A nanobody against bacterial CcdB

The nanobody covered a patch of the bacterial protein CcdB where loops meet the ends of helices and strands, beside the amino terminus. This surface mixed acidic and basic side chains with nonpolar spots and exposed backbone. All structures and outcomes were computed rather than measured, with each shift in binding reflecting how a structure prediction model rated that mutant's interface.

Target sequence: MSKRVLVVDDSNLMRHCIVSCLAEAGHSVVGKARDGGEAVALYRELLPDVVTMDVTMRGKDGIAAAREILDFDPGASIVFYTLIEGPGIAKQLKEIPMLNVIRKGDEQELLRALEAKA

Starting nanobody: EVQLLESGGGEVQPGGSLRLSCAASGFTFSKSRMSWYRQAPGKQREWVSVINIKGYTRYAESVKGRFTISRDNAKNTLYLQMSSLRAEDTAVYYCAKHDVTRGGVGDYWGQGTLVTVKP

A model of the two together, with the target as the first chain:
């Protein structure tokens, strides 16, 4: 099922790769953000079906953005797509309810996480 | 189990109006983000509108100003009020429930209701 996706990553190369991966799978990328502040603003504007969210970004990071998005829209679907490992970030991610975390580069797992159930 | 049942479709003249309903059961409707999608013959399914649990709404540009999404949490029912209908609005309309789980993003769909705008 085609989903309306907001892609959030501060790397131009990674954003392009994610957008290409999602488009080839038949999803619609309705917005692209370079940081958490843009992510929150675009989320409010678009109310996308799902956000693919990097964690480590300049300014507002992905965890802070996710918290703001969930405060605005408690039913928001956020999939973290990130390289972050380590106990500090892992602890913060566990504190966000309904969290799905996918390692950057695992495109099949990313697509599976966006798959609608019949 | 989650069930979504769309109704209210039919044939209508250009410029006419219809109200679609989606009866929901098997989940806490008031805590679910809900959407309408549509699929015209030979085309891909496209997003029409969304309403979140706080009542914020968004619309596809092609329907903005003509369609109104709403919800009645007491009746577990989602609505789409359609007005100023055009031939290009002819499609099967689907109610969708969005869900988030620890293992992924899950969505549920109804069977759809057909809207035909006569030429």
């Amino acid at each position: 099922m085609s989903k309306r996706v907001l892609v959030v990553d501060d790397s131009n190369l990674m954003r392009h790769c994610i957008v290409s991966c999602l488009a080839e799978a038949g999803h619609s990328v309705v917005g692209k953000a370079r940081d958490g502040g843009e992510a929150v603003a675009l989320y409010r504007e678009l109310l996308p079906d799902v956000v693919t969210m990097d964690v480590t970004m300049r300014g507002k990071d992905g965890i802070a953005a996710a918290r703001e998005i969930l405060d605005f829209d408690p039913g928001a679907s956020i999939v973290f797509y990130t390289l972050i490992e380590g106990p500090g970030i892992a602890k913060q991610l566990k504190e966000i309810p309904m969290l799905n975390v996918i390692r950057k580069g695992d495109e099949q797992e990313l697509l599976r996480a966006l798959e609608a159930k019949a | 189990e989650v069930q979504l049942l769309e109704s209210g479709g039919g044939e209508v003249q250009p410029g006419g109006s219809l109200r679609l309903s989606c009866a929901a059961s098997g989940f806490t409707f008031s805590k679910s983000r809900m959407s309408w999608y549509r699929q015209a013959p030979g085309k891909q399914r496209e997003w029409v509108s969304v309403i979140n649990i706080k009542g914020y709404t968004r619309y596809a540009e092609s329907v903005k100003g003509r369609f109104t999404i709403s919800r009645d949490n007491a009746k577990n029912t989602l609505y789409l009020q359609m007005s100023s209908l055009r031939a290009e609005d002819t499609a099967v309309y689907y109610c969708a429930k969005h869900d988030v789980t620890r293992g992924g993003v899950g969505d549920y769909w109804g069977q759809g209701t057909l809207v035909t705008v006569k030429p």

Each mutant changed a binder residue in the baseline, the best design up to that point. Numbering is sequential along each chain and follows no antibody scheme.

Asp107Trp replaced a CDR3 aspartate that formed a salt bridge with target Lys3 and lay against Ala116. The modelled interaction got weaker. The mutant could not be placed reliably, so the lost charge pair was only a plausible cause.

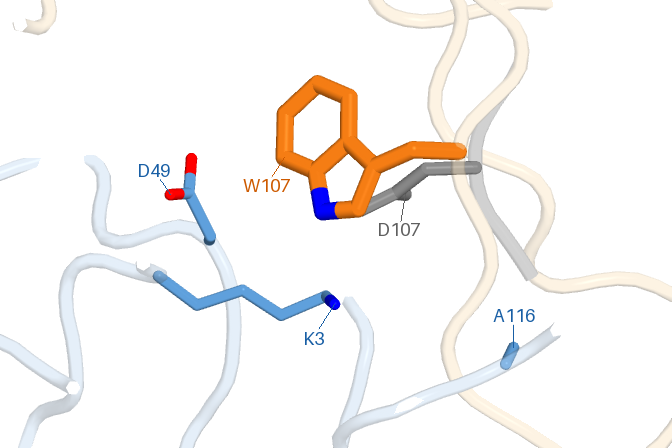
Asp107Trp near target Lys3, Asp49 and Ala116, with the old side chain gray, the new one orange and target residues blue. The close-ups each come from a single predicted structure, whose polar contacts are dashed; the text follows the consensus of the predictions, so the two can differ.

Arg58Phe changed a CDR2 arginine that hydrogen-bonded to the backbone of target Arg44 and Glu45 and rested against Glu45 and Leu47. This mutant was predicted to bind far more weakly. No dependable pose emerged, but a bulky, rigid ring may have fitted poorly there.

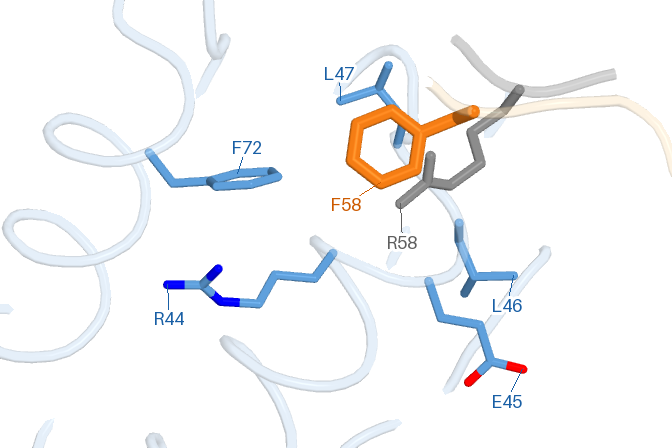
Arg58Phe beside target Arg44, Glu45 and Leu47.

In CDR3, Arg102Lys exchanged an arginine that donated a hydrogen bond to the backbone of target Leu99. Predicted binding stayed about the same, and the change was not kept. The lysine only grazed target Asn100, and binder Lys54 lost contact with target Phe72, suggesting that neither lost interaction mattered much.

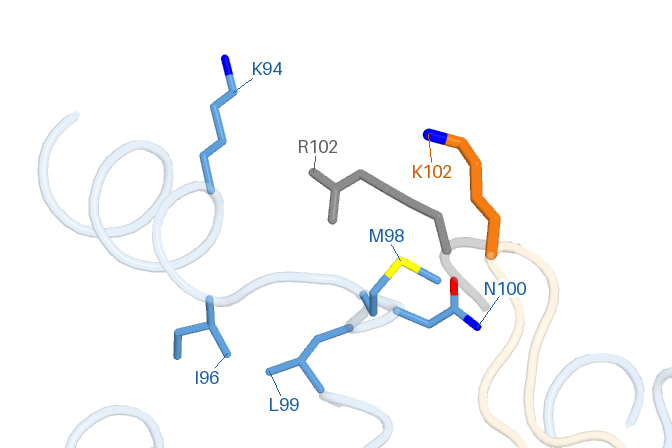
Arg102Lys with target Met98, Leu99 and Asn100.

Arg33Met altered a CDR1 arginine that paired with target Asp49 and hydrogen-bonded to the backbone of Leu47 and Pro48, while sitting near the like charge of target Arg4. The change was predicted to be severely damaging. The pose became uncertain, and losing those polar contacts probably outweighed any relief from repulsion.

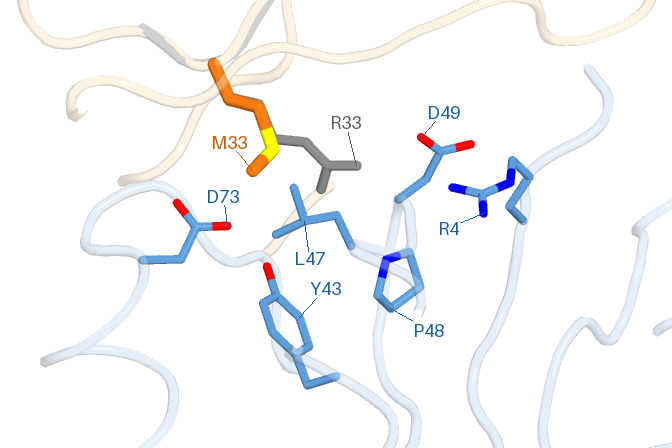
Arg33Met laid onto the baseline pose, near target Arg4, Leu47, Pro48 and Asp49.

His98Gln replaced a CDR3 histidine lying against target Asp49. The modelled interaction got stronger, and this mutant became the baseline. Glutamine touched the same aspartate, so the contacts did not explain the gain, although a flexible amide may have settled more easily there than a ring.

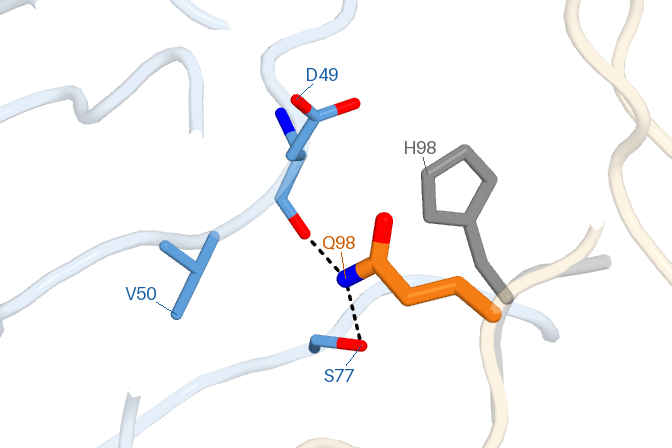
His98Gln beside target Asp49, Val50 and Ser77.

Asp107Tyr removed the aspartate that now touched target Met1 as well as pairing with Lys3. Weaker binding was predicted. Tyrosine lay against target Lys3 and Asp49 and hydrogen-bonded to the latter, while binder Val105 reached target Val50. These additions apparently did not make up for the salt bridge.

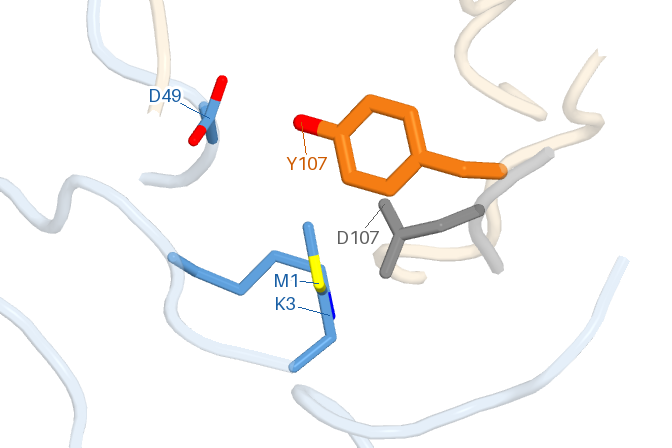
Asp107Tyr with target Met1, Lys3 and Asp49.

Asn52Lys put a positive charge in place of a CDR2 asparagine that rested against target Asp73. The modelled interaction became much weaker, with no reliable pose. Despite the nearby acid, lysine may have been too long for the space.

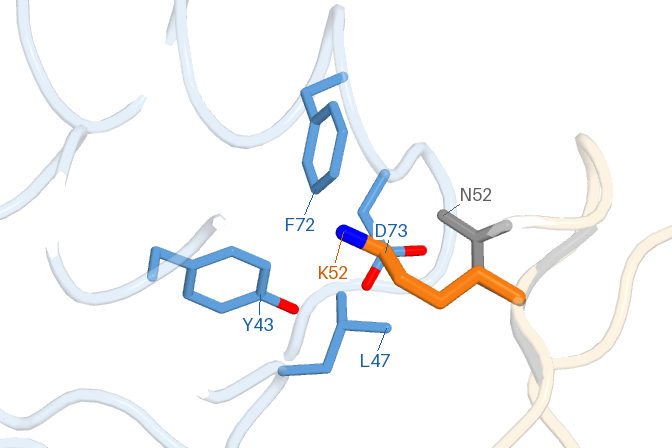
Asn52Lys laid onto the baseline pose, near target Leu47, Phe72 and Asp73.

Arg33Gln substituted a neutral amide for the arginine, which in this baseline bridged target Asp49 and Asp73 and hydrogen-bonded to Tyr43 and the backbone of Leu47 and Pro48. Predicted binding fell sharply. The complex was too uncertain to read, but glutamine presumably lacked the reach and charge to serve those partners.

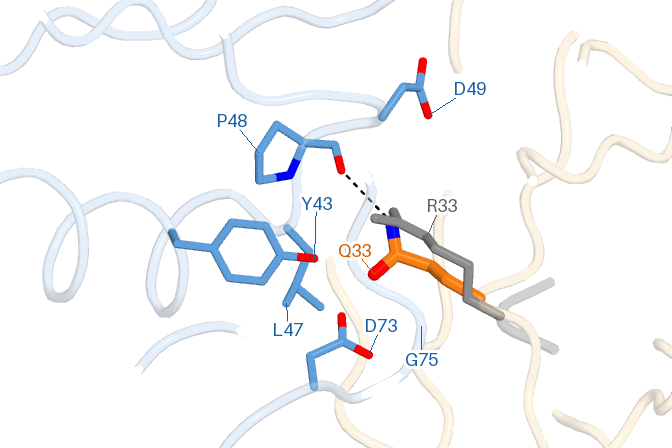
Arg33Gln among target Tyr43, Leu47, Pro48, Asp49 and Asp73.

Asn52Asp turned the amide touching target Asp73 into an acid of nearly the same shape. This was predicted to be highly damaging. No trustworthy structure resulted, though repulsion between neighboring carboxylates was a likely cause.

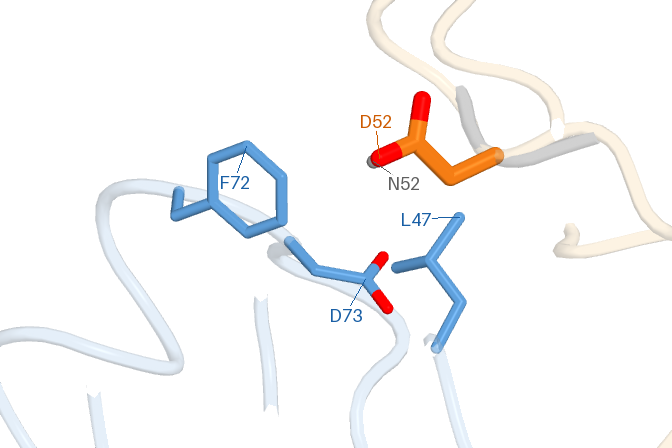
Asn52Asp laid onto the baseline pose, beside target Leu47, Phe72 and Asp73.

Arg58Pro took away the arginine that bonded to the backbone of target Arg44 and Glu45 and touched Leu47. The change was predicted to be tolerated, with no clear gain, and was not carried forward. Proline lay against target Leu46 and Leu47. Binder Arg33 and Asn52 also settled against Leu47, and Asn52 left target Asp73. Nonpolar contact seemingly compensated for the lost hydrogen bonds.

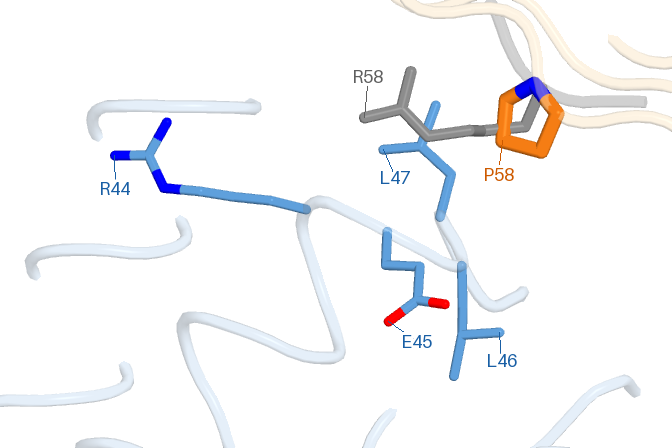
Arg58Pro with target Arg44, Glu45, Leu46 and Leu47.

Asn52Tyr introduced an aromatic ring where asparagine met target Asp73. The mutant was expected to bind much more weakly. It had no convincing placement on the target, perhaps because the ring crowded a confined site.

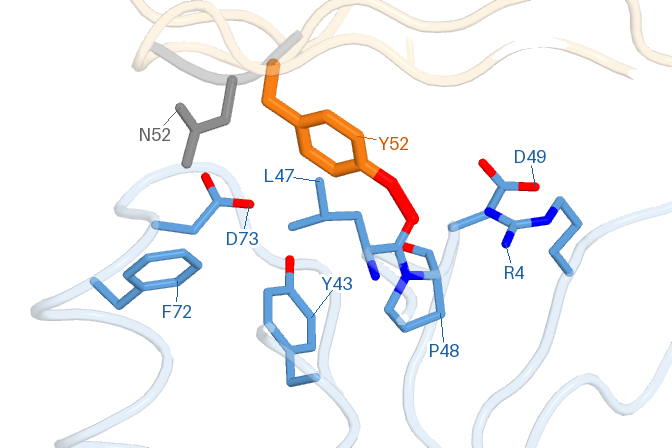
Asn52Tyr near target Tyr43, Leu47, Phe72 and Asp73.

Val100Asn swapped in a polar side chain for a CDR3 valine that touched target Ser77 and Met98. Tighter binding was predicted, and the change joined Gln98 in the baseline. Asparagine kept those contacts and added a hydrogen bond to the Met98 backbone, while binder Asn52 gained one to target Asp73. Satisfying exposed backbone probably helped.

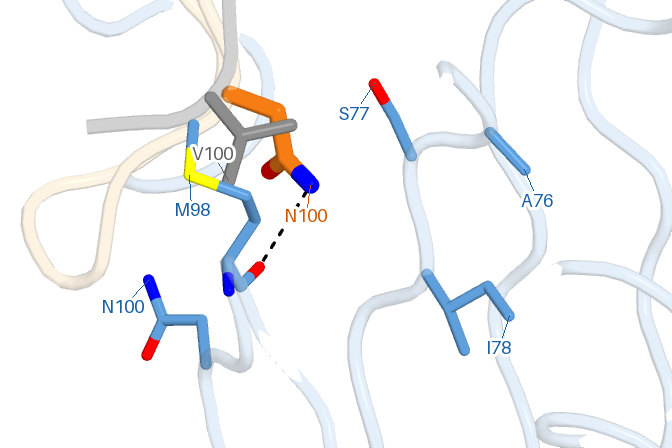
Binder Val100Asn beside target Ser77, Ile78 and Met98.

Asn52Thr replaced the asparagine that now both touched and hydrogen-bonded to target Asp73. The change was predicted to be advantageous and was kept. Threonine gave up the hydrogen bond but lay against target Leu47 as well as Asp73. Taken with the lysine, aspartate and tyrosine mutants, this suggested a site suited to a small, uncharged residue with some nonpolar surface.

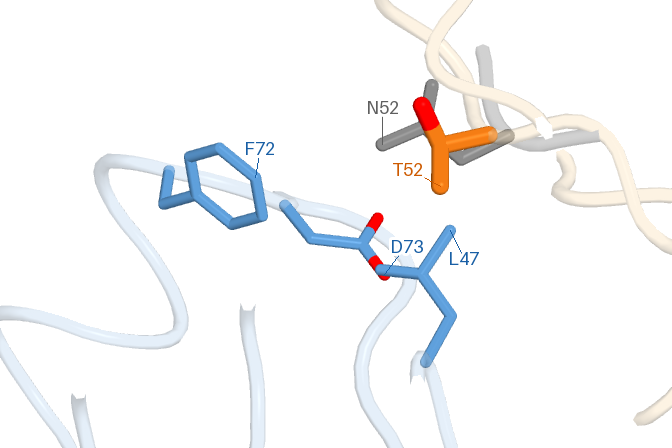
Asn52Thr with target Leu47, Phe72 and Asp73.

Arg58Thr shortened the side chain that still reached the backbone of target Arg44 and Glu45 and leaned on Glu45 and Leu47. The modelled interaction strengthened, making this the baseline. Threonine touched only Leu47. Elsewhere, binder Arg45 gained contact with target Met1, and binder Arg33 lost its hydrogen bond to target Tyr43. Given the proline and phenylalanine results, a compact residue against Leu47 seemed sufficient, though the contacts left threonine's advantage unexplained.

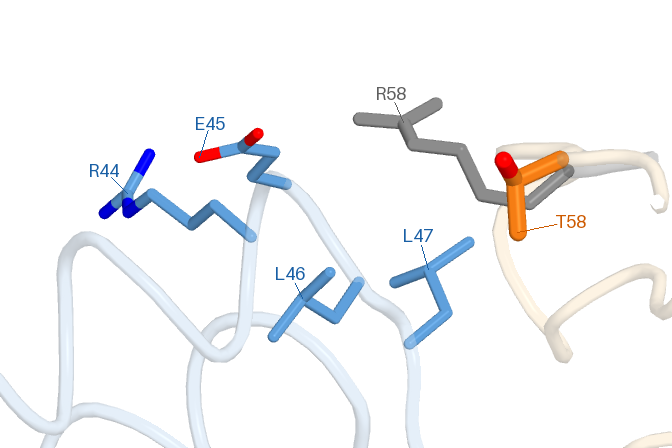
Arg58Thr near target Arg44, Glu45 and Leu47.

Val105Ile enlarged a CDR3 valine that touched target Lys3 and Ser77 and shared a backbone-to-backbone hydrogen bond with Ala113. Computed binding was essentially unchanged, so valine stayed. Isoleucine retained those contacts, reached target Val50 and added hydrogen bonds from its backbone to target Lys3 and Ala116. Why the extra contacts brought no benefit was unclear.

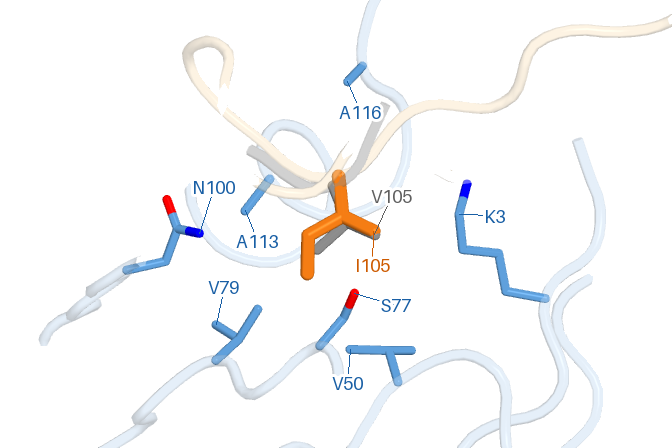
Val105Ile among target Lys3, Val50, Ser77, Ala113 and Ala116.

Gly103Tyr added a large side chain to a CDR3 glycine that only brushed target Asn100, Arg112 and Ala116. The mutant was predicted to bind more weakly. Tyrosine made similarly faint contact with target Asn100, Ala113 and Ala116, so it may have restricted the loop while offering little in return.

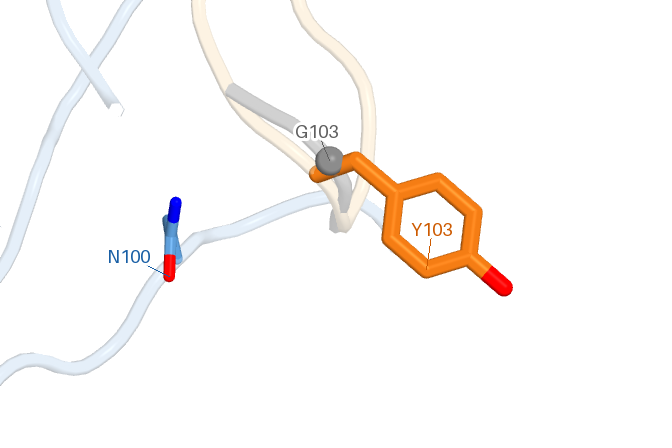
Gly103Tyr beside target Asn100.

Asp107Glu lengthened the acid paired with target Lys3 by a methylene group. The modelled interaction weakened. Glutamate lay against target Met1 and made no salt bridge. Binder Tyr37 also lost its hydrogen bond to target Asp49, and binder Val105 traded target Ser77 for Val50. The placement of the charge appeared to matter as well as its sign.

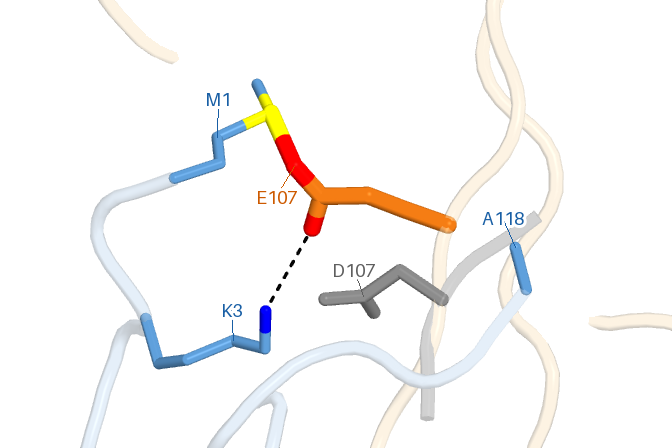
Asp107Glu with target Met1, Lys3 and Ala118.

Arg33Leu put a branched hydrocarbon in place of the arginine, which now paired with target Asp73, touched Gly75 and bonded to the backbone of Leu47 and Pro48. A large loss of binding was predicted, and no reliable pose was found. Like methionine and glutamine, leucine lacked the charged guanidinium group that this site seemed to need.

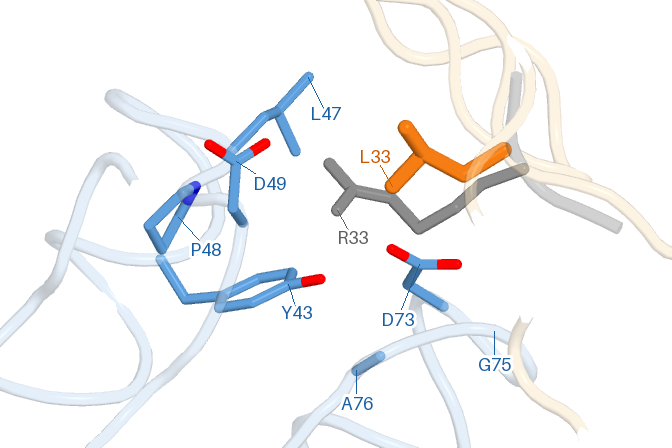
Arg33Leu near target Leu47, Pro48, Asp73 and Gly75.

The best design overall was His98Gln/Val100Asn/Asn52Thr/Arg58Thr. It was predicted to bind far more tightly than the starting nanobody, and its interface was modelled with confidence.

Final sequence: EVQLLESGGGEVQPGGSLRLSCAASGFTFSKSRMSWYRQAPGKQREWVSVITIKGYTTYAESVKGRFTISRDNAKNTLYLQMSSLRAEDTAVYYCAKQDNTRGGVGDYWGQGTLVTVKP

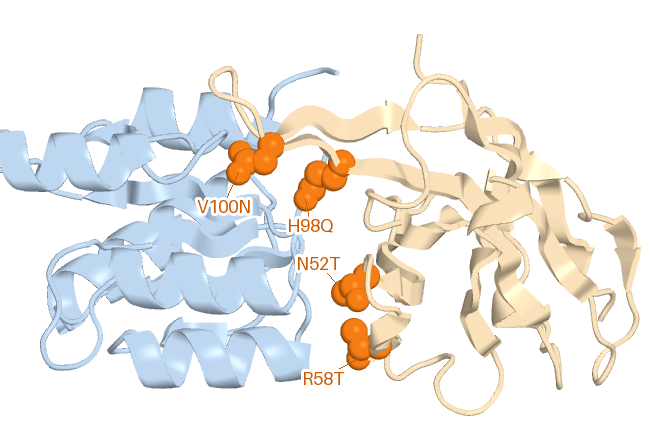
The final complex, with the target pale blue, the binder pale orange and the side chains that differ from the start shown as orange spheres.

The predictions favored keeping two charged anchors on the binder. Arg33 engaged target Asp73 and the backbone of Leu47 and Pro48, while Asp107 paired with target Lys3. Around them, the preference was for modest, neutral side chains. Threonines at binder positions 52 and 58 both met target Leu47. In the final model, binder Gln98 touched target Asp49 and hydrogen-bonded to Ser77, and binder Asn100 bonded to the backbone of target Ile78 and Met98.

Other contacts were never varied, so their importance remained untested. These included framework Tyr37, Arg45 and Trp109 around target Met1, and CDR2 Ile53, Lys54 and Tyr56 along target Asp71 to Pro74. Lysine at binder position 102, isoleucine at 105 and proline at 58 were predicted to be tolerated. The predictions argued most strongly against neutral replacements for Arg33, bulk or charge at 52 and phenylalanine at 58, and also against tyrosine at 103 and an aromatic residue or longer acid at 107.